# Fitting a minibinder to the helical face of ribonuclease VapC

This site on ribonuclease VapC, from a Candidatus Saccharibacteria bacterium, posed a mixed chemical problem. Aliphatic and aromatic side chains lay among charges, amides and backbone groups, so a partner had to cover greasy surface without stranding polar atoms. All structures and outcomes described here were computed, and none was measured.

Target sequence: MMLLDTNAYTAIMLNKPQVVELIKSAHEIMLPIPVIAELKQGFILGSQLQRNEQYFADFLSQQHVIIANPVLETARISADISSYCRKRGRVLSHNDLWIAALAIEHDTRLVTYDRDFMALSDRLGDKLVLLDD

Starting design, a 93-residue minibinder: SVEEEVAELDRRLPERERFIFRNFAGSPALRDALSSYADAVERLESGVDPDDPALRAEIRDLYGGPGLLTLIFAMQLAIAIDQHRDARAAARQ

A model of the two together, with the target as the first chain:
């Protein structure tokens, strides 16, 4: 199971080697609702709204792609993560807190280019997969 | 043999895309999906109309394929079709 942030999804569209290597060994992809919201906003602000919406709709139709919805337990985990980071002098954005909380809730790898998640490196261990291509 | 089939598929793709196959021990169904993707790209590059319904049907078949890797092939084919459509539109200007 691999849970994607916004840039990791874009990396799939761009055929980036690192995320493709992860997909070879993965059985399922999980997309958090906050990530979907960011993608939708980016599509509206960009010049290829209709095409990007169609690519994304087709991606979501694949049976091994799962949407992760926040619930009350997600909110509790998000608050725990926020406290953990603040004790270490770090602040994550609201979206990053929700993304990380969903990754923890579902015990999935978090696949991201965002090094801000290093604030959770001890908490996530080898479940934090940082891309750099 | 499987090794010969993989080697042939590897030769058909641009060097930039060959990383997809390296260390690939995929099932026959994955190799068939990859072959179908390569066939569709070759038809598109040989001048098939990017609006050809057969290309769109191929995208649908790739998305219905086994495993997550065929999702990449389907996305790349959809993007390639749009790129060829744009190139044709620019040439007509």
């Amino acid at each position: 199971m691999m849970l994607l942030d916004t840039n990791a999804y874009t990396a799939i569209m761009l055929n980036k080697p690192q995320v493709v290597e992860l997909i070879k060994s993965a059985h399922e992809i999980m997309l958090p609702i906050p990530v979907i919201a960011e993608l939708k906003q980016g599509f509206i602000l960009g010049s290829q709204l209709q095409r990007n919406e169609q690519y994304f709709a087709d991606f979501l139709s694949q049976q091994h792609v799962i949407i992760a919805n926040p619930v009350l337990e997600t909110a509790r985990i998000s608050a725990d993560i926020s406290s953990y980071c603040r004790k270490r002098g770090r602040v994550l954005s609201h979206n990053d807190l929700w993304i990380a909380a969903l990754a923890i809730e579902h015990d999935t790898r978090l696949v991201t280019y965002d090094r801000d998640f290093m604030a959770l490196s001890d908490r996530l261990g080898d479940k934090l997969v940082l891309l750099d291509d | 043999s499987v090794e010969e089939e993989v080697a042939e598929l590897d030769r058909r793709l641009p060097e930039r895309e060959r990383f997809i196959f390296r260390n690939f021990a995929g099932s026959p169904a994955l190799r068939d999906a990859l072959s179908s993707y390569a066939d569709a790209v070759e038809r598109l590059e040989s001048g098939v109309d990017p609006d050809d319904p057969a290309l769109r049907a191929e995208i649908r078949d790739l998305y219905g394929g086994p495993g997550l890797l065929t999702l990449i092939f389907a996305m790349q084919l959809a993007i390639a079709i749009d790129q060829h459509r744009d190139a044709r539109a620019a040439a007509r200007q």

Each step was compared with the reference, the best design up to that point. Replacements always refer to the binder.

## Helix 2 and the aromatic contacts

Step 1 introduced p.Phe19Tyr/p.Asp82Glu. Phe19 had rested on the target's Asn15, Lys16, Pro17 and Val20, while Asp82 had paired with target Arg51 and hydrogen-bonded to Tyr55. The variant ranked far lower. No reliable pose emerged, so the added hydroxyl and the longer acid could not be judged separately.

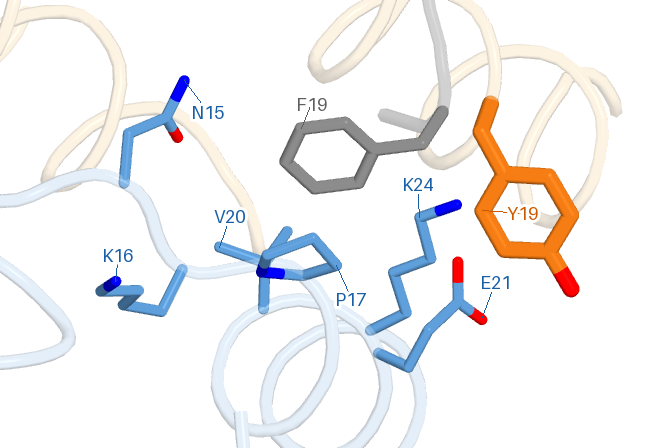
The p.Phe19Tyr variant laid onto the earlier pose near target Asn15, Pro17 and Val20, with the old side chain gray, the new one orange and target residues blue. Only one of the repeated predictions is pictured each time, with dashes for its possible hydrogen bonds; a bond that most other predictions lack is treated as absent in the text.

Step 2, p.Glu17Val, changed a helix 2 residue that only grazed the target's Asn15. It was predicted to be beneficial and became the reference. Valine was equally peripheral, and although binder Tyr63 gained contact with target Phe59, the local contacts offered no explanation.

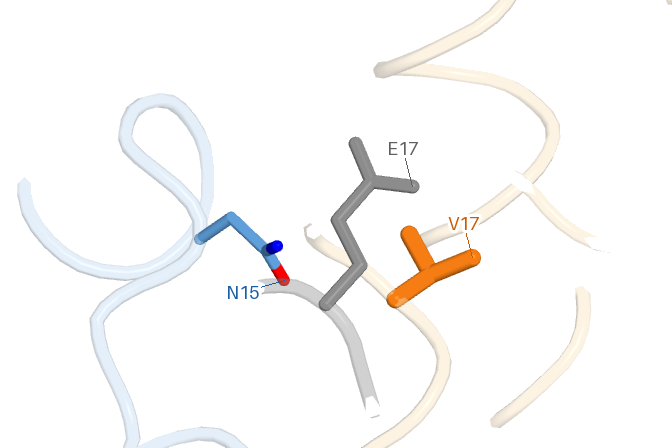
The p.Glu17Val replacement beside target Asn15.

In step 3 came p.Phe24Tyr/p.Leu71Ile. Phe24, in a loop, had no consistent target contact, and Leu71, in helix 5, lay against target Phe59 and Gln62. The pair ranked higher and was kept. Tyr24 now leaned on the target's Lys24, while Ile71 retained leucine's partners. A ring along the lysine's aliphatic stem may have helped, though neither change was tested alone.

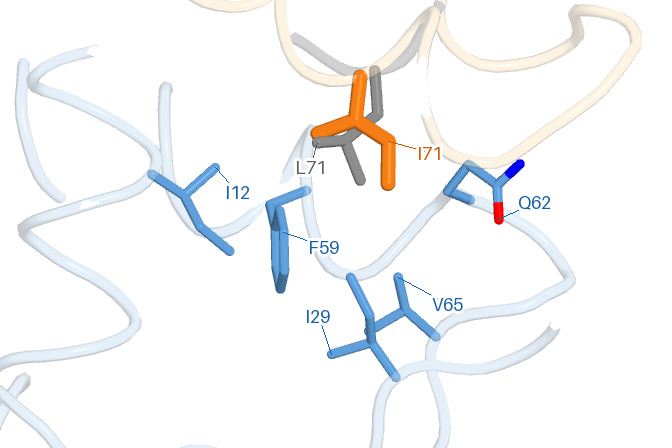
The p.Leu71Ile replacement near target Phe59 and Gln62.

Step 4 combined p.Tyr63Ala/p.Ala78Ser. Tyr63, in helix 4, had covered the target's Asp58, Phe59 and Gln62, and Ala78 had touched target Tyr55. This was predicted to be deleterious. Ala63 kept only a backbone hydrogen bond to Gln62, and Ser78 added a hydrogen bond to Asp58, which perhaps could not repay the lost packing.

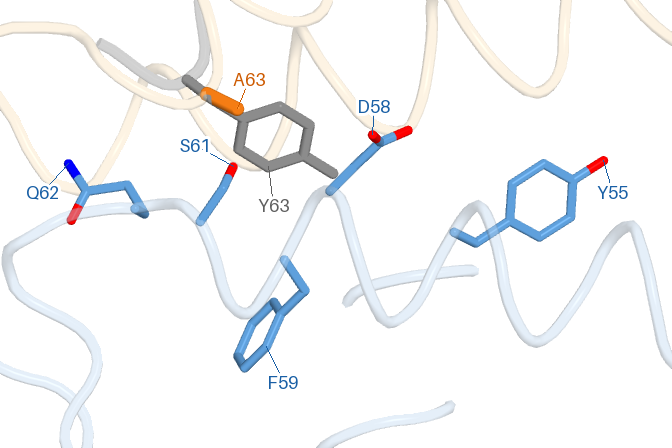
The p.Tyr63Ala replacement near target Asp58, Phe59 and Gln62.

Step 5, p.Phe19Arg/p.Tyr63Gly, removed two rings, one from target Asn15, Pro17 and Val20, the other from target Asp58, Phe59 and Gln62. The design ranked much lower. Arg19 found no lasting partner and Gly63 kept just a backbone bond to Gln62, suggesting that both patches had been left poorly covered.

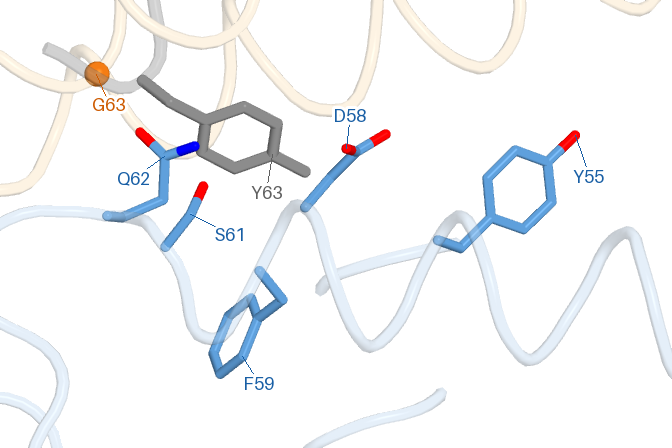
The p.Tyr63Gly replacement near target Asp58, Phe59 and Gln62.

## Helix 5 and its neighbours

Step 6 made p.Leu69Ile where leucine had met the target's Lys24. It was predicted to be neutral and was not kept. Isoleucine reached target Ile23 as well as Lys24, so this position apparently accepted either isomer.

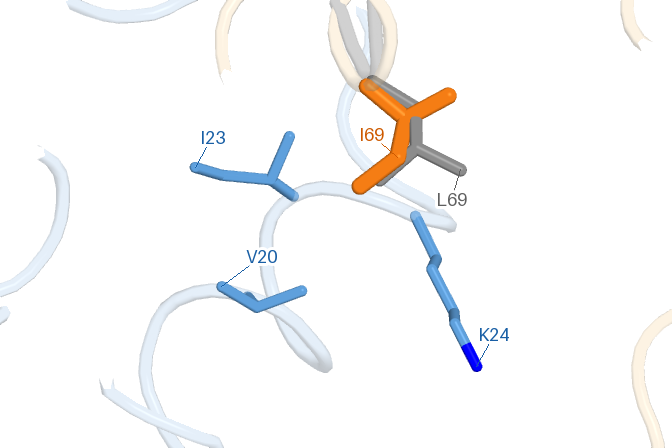
The p.Leu69Ile replacement near target Ile23 and Lys24.

Step 7 joined p.Phe19Arg/p.Ile71Tyr. The old residues had touched, respectively, the target's Asn15, Pro17 and Val20, and its Phe59 and Gln62. The prediction was strongly deleterious, and no dependable pose was found. A charge on a largely nonpolar patch, excess bulk at position 71, or both could have been responsible.

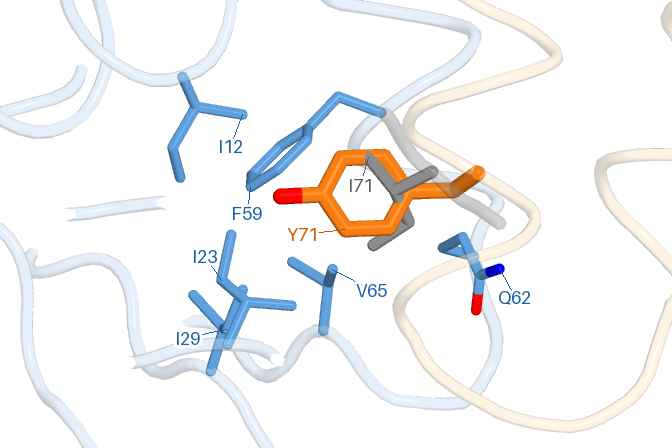
The p.Ile71Tyr replacement near target Phe59 and Gln62.

Step 8, p.Asp82Ser, replaced the carboxylate that bridged to target Arg51 and hydrogen-bonded to target Tyr55. On its own, this ranked far lower. The complex could no longer be placed with confidence, probably because a short, neutral hydroxyl could not supply the charge pairing that anchored this end of the helix.

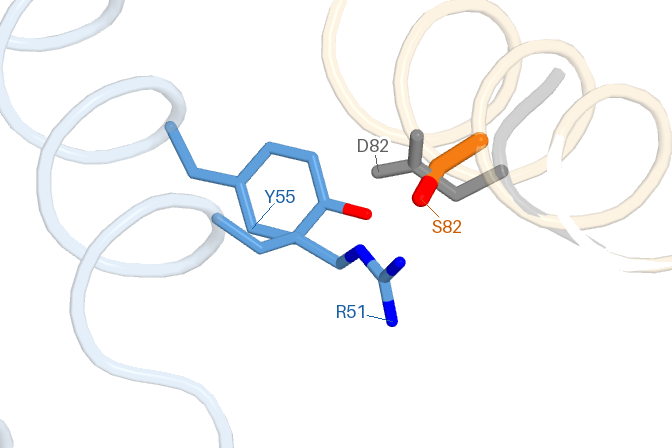
The p.Asp82Ser replacement near target Arg51 and Tyr55.

Step 9 brought p.Val41Ile/p.Tyr63Leu. Val41, in helix 3, was off the interface, whereas Tyr63 spanned target Asp58, Phe59 and Gln62. The variant ranked higher and took over as the reference. Ile41 stayed clear of the target, Leu63 touched only Asp58, and binder Gly67 gained a backbone hydrogen bond to Gln62. The ring was thus dispensable, and a mid-sized hydrophobe may have sufficed, though the gain could have come from either replacement.

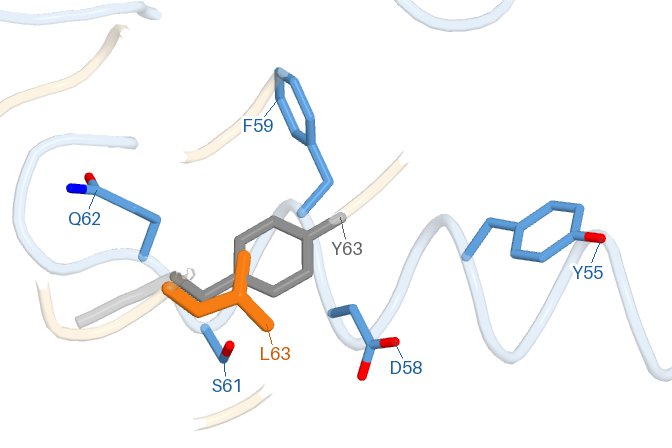
The p.Tyr63Leu replacement near target Asp58, Phe59 and Gln62.

In step 10, p.Ser46Ala/p.Ile79Met altered a serine without target contacts and an isoleucine lying on target Tyr55. The ranking stayed about level, and the reference stood. Met79 also reached target Met13, but binder Gln76 lost its hydrogen bond to that residue's backbone, possibly an even trade.

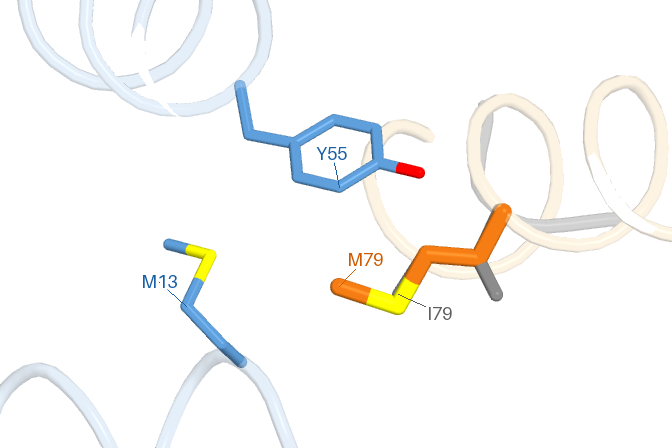
The p.Ile79Met replacement near target Met13 and Tyr55.

Step 11 tested p.Phe19Tyr/p.Leu68Phe. Phe19 had covered target Asn15, Pro17 and Val20, and Leu68 had nestled among target Ala26, His27, Glu28, Ile29 and His64. The result was predicted to be highly deleterious. Tyr19 hydrogen-bonded to the Asn15 backbone but left Val20. Phe68 spread onto target Ile23, Gln62 and Val65, while binder Gly67 lost its bond to Gln62. A wider footprint did not, it seemed, mean a better fit.

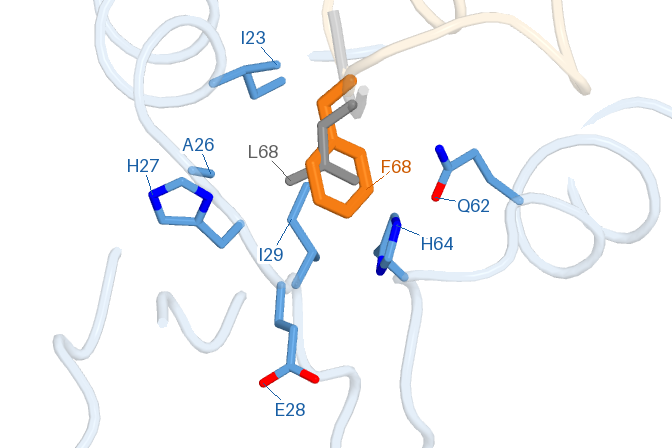
The p.Leu68Phe replacement near target Ala26, Ile29 and His64.

Step 12 made p.Tyr24Trp/p.Ile72Gln, where tyrosine had leaned on target Lys24 and isoleucine on target Val20 and Ile23. It ranked lower. Trp24 scarcely reached the lysine, and Gln72 left Ile23 while hydrogen-bonding to target Asn15 and the Ile12 backbone. Those bonds may not have covered the cost of placing an amide on greasy surface.

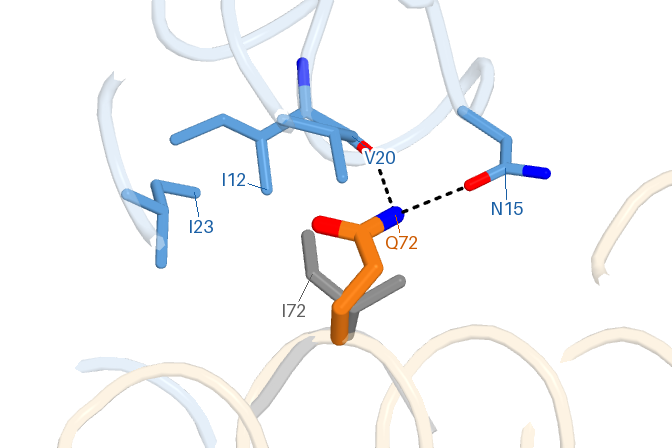
The p.Ile72Gln replacement near target Ile12, Asn15, Val20 and Ile23.

Step 13 paired p.Ile59Tyr/p.Gln76Ser. Ile59 had brushed target Asp58, while Gln76 had touched target Asn15 and hydrogen-bonded to the Met13 backbone. A large drop in rank followed. Tyr59 bonded to Asp58, but binder Arg56 lost its salt bridge there, and Ser76 was apparently too short to engage the target. Either loss could have mattered.

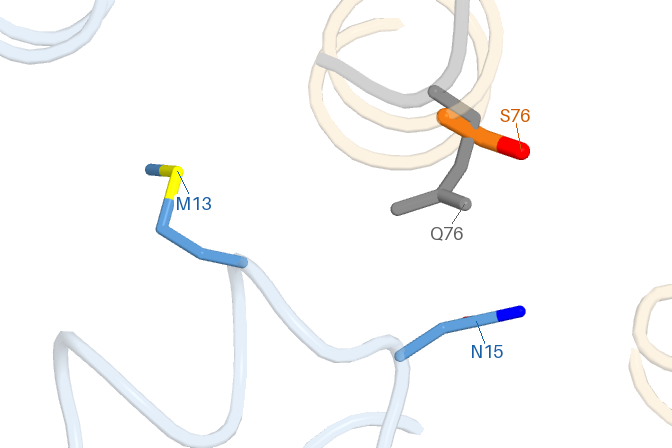
The p.Gln76Ser replacement near target Met13 and Asn15.

Step 14 was p.Arg16Gln/p.Ile71Phe. Arg16 had formed a backbone hydrogen bond with target Asn15, and Ile71 sat on target Phe59 and Gln62. This ranked far below the reference. Gln16 preserved the bond and Phe71 added target Ile12 and Met13, but neighbouring binder residues Gly67, Leu68 and Ile72 each lost contact with a partner. Together with step 7, this suggested that a ring crowded position 71.

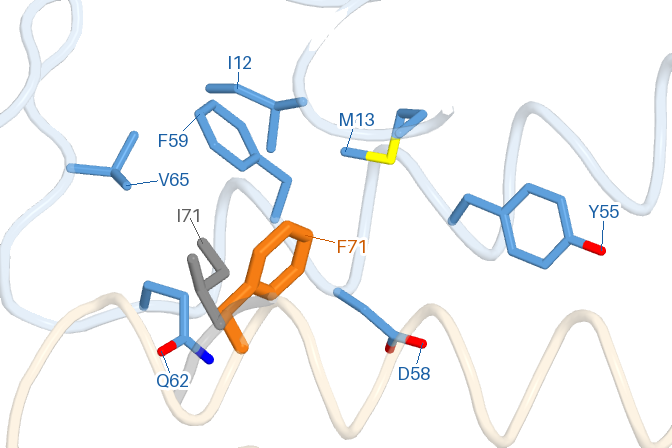
The p.Ile71Phe replacement near target Ile12, Met13, Phe59 and Gln62.

## The scaffold and the approach to helix 5

Step 15, p.Asp10Leu/p.Gly64Gln, changed residues in helices 1 and 4 that had no persistent target contact. It was predicted to be beneficial and was carried forward. Neither new side chain engaged the target, so contacts did not explain the gain, although both replacements generally favor helix formation.

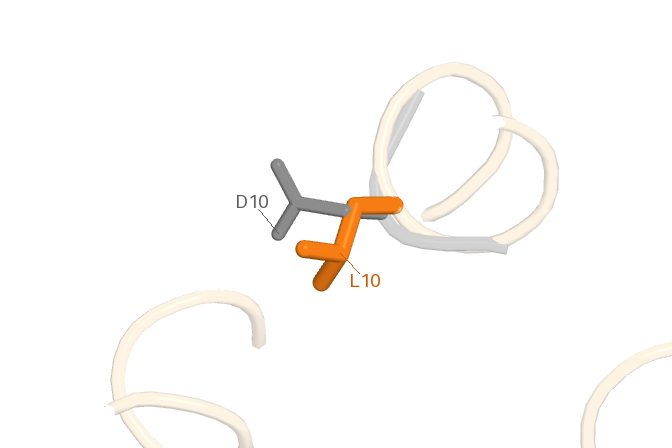
The p.Asp10Leu replacement, with no target residue close enough to draw.

Step 16 introduced p.Leu63Lys/p.Leu68Phe. Leu63 had lain on target Asp58, and Leu68 against the target's Ala26 to Ile29 stretch and His64. The variant ranked much lower and gave no trustworthy pose. Placing lysine near an aspartate guaranteed nothing, and Phe68 may have been too bulky, as step 11 had hinted.

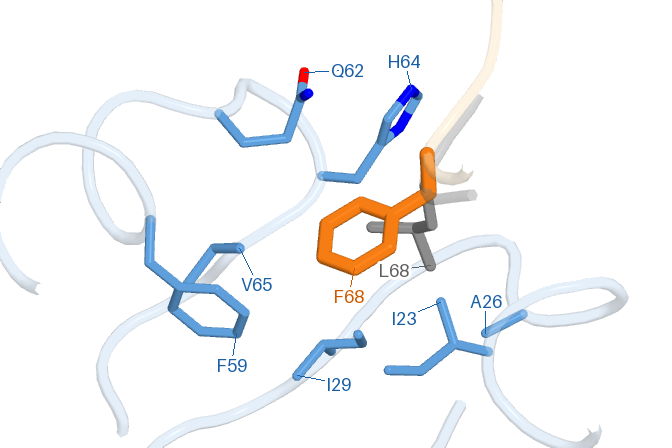
The p.Leu68Phe replacement near target Ile23, Ile29, Phe59 and His64.

Step 17 made p.Gly67Lys in the loop before helix 5, where glycine only skimmed target Gln62. This was predicted to be severely deleterious. Lysine remained marginal there, yet binder Phe19 lost target Asn15 and Val20. Glycine may have allowed a turn that kept the binder's helices aligned.

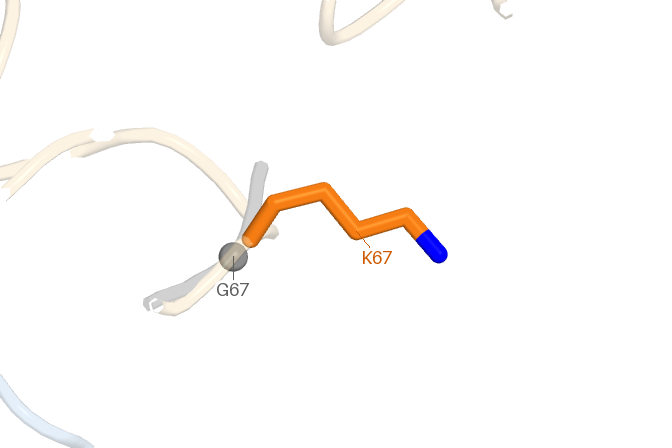
The p.Gly67Lys replacement, with no target residue close enough to draw.

## The helix 2 edge

Step 18 combined p.Arg16His/p.Val17Tyr beside the target's Asn15, which Arg16 had bound through a backbone hydrogen bond and Val17 had lightly touched. The pair ranked lower. His16 lost the bond, Tyr17 gained nothing, and binder Ile20 and Tyr24 stopped packing against target Lys24, perhaps because helix 2 had shifted.

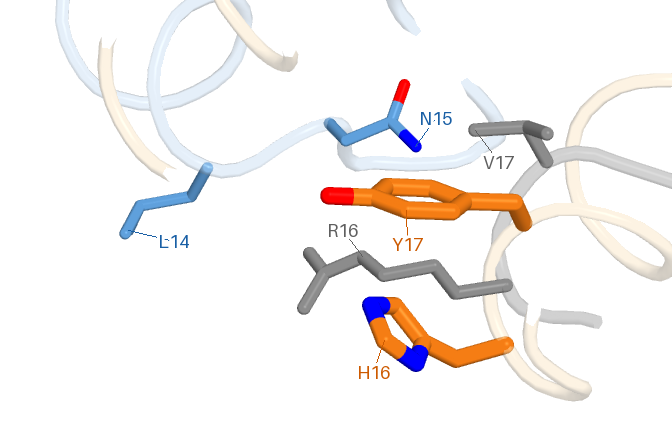
The p.Arg16His/p.Val17Tyr replacements near target Leu14 and Asn15.

Step 19 made p.Val17Leu/p.Ile20Leu. Val17 had grazed target Asn15, while Ile20 had pressed on target Val20 and Lys24. Despite the conservative chemistry, the design ranked far lower. Leu17 stayed peripheral, and Leu20 exchanged packing on Lys24 for target Pro17. Binder Phe19 lost both Pro17 and Asn15, suggesting that altered branching had displaced it.

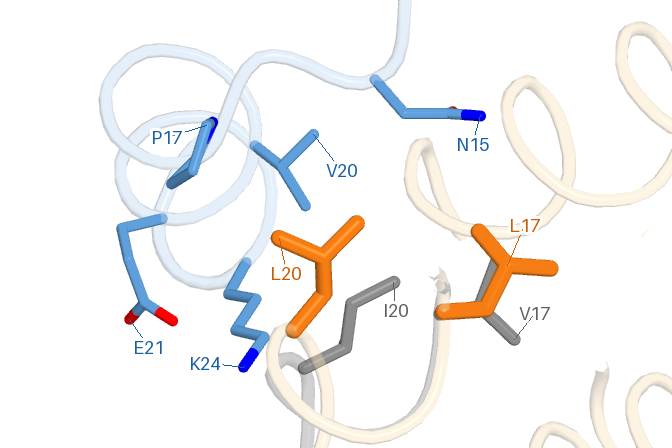
The p.Val17Leu/p.Ile20Leu replacements near target Asn15, Pro17, Val20 and Lys24.

## The whole interface

The best design came from step 15 and carried p.Asp10Leu/p.Glu17Val/p.Phe24Tyr/p.Val41Ile/p.Tyr63Leu/p.Gly64Gln/p.Leu71Ile. It ranked far higher than the start, with a confidently predicted interface.

Final sequence: SVEEEVAELLRRLPERVRFIFRNYAGSPALRDALSSYADAIERLESGVDPDDPALRAEIRDLLQGPGLLTIIFAMQLAIAIDQHRDARAAARQ

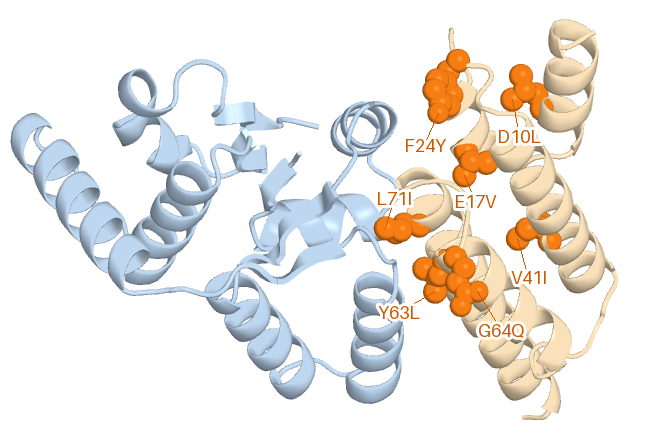
The final complex, with the target pale blue, the binder pale orange and side chains that differ from the start as orange spheres.

The predictions favored a binder whose helix 5 presented aliphatic side chains: Leu68 by target Ile29 and His64, Ile71 on Phe59, and Ile72 on Val20. Leucine or isoleucine served at binder position 69, and isoleucine or methionine at 79. Alongside, binder Phe19, Ile20 and Tyr24 covered the target's Asn15 to Lys24 stretch, and Leu63 lay on its Asp58.

Among polar contacts, the predictions most clearly favored Asp82 facing target Arg51 and Tyr55. The best design also kept Gln76 reaching the target's Met13 backbone, and salt bridges from Arg56 to target Asp58 and from Asp86 to target Arg51.

The modelling argued against serine at binder position 82 and lysine in place of Gly67. With less certainty, because these changes came in pairs, it disfavored rings at 68 or 71, tyrosine or arginine at 19, leucine at 20, very small or charged residues at 63, glutamine at 72 and serine at 76.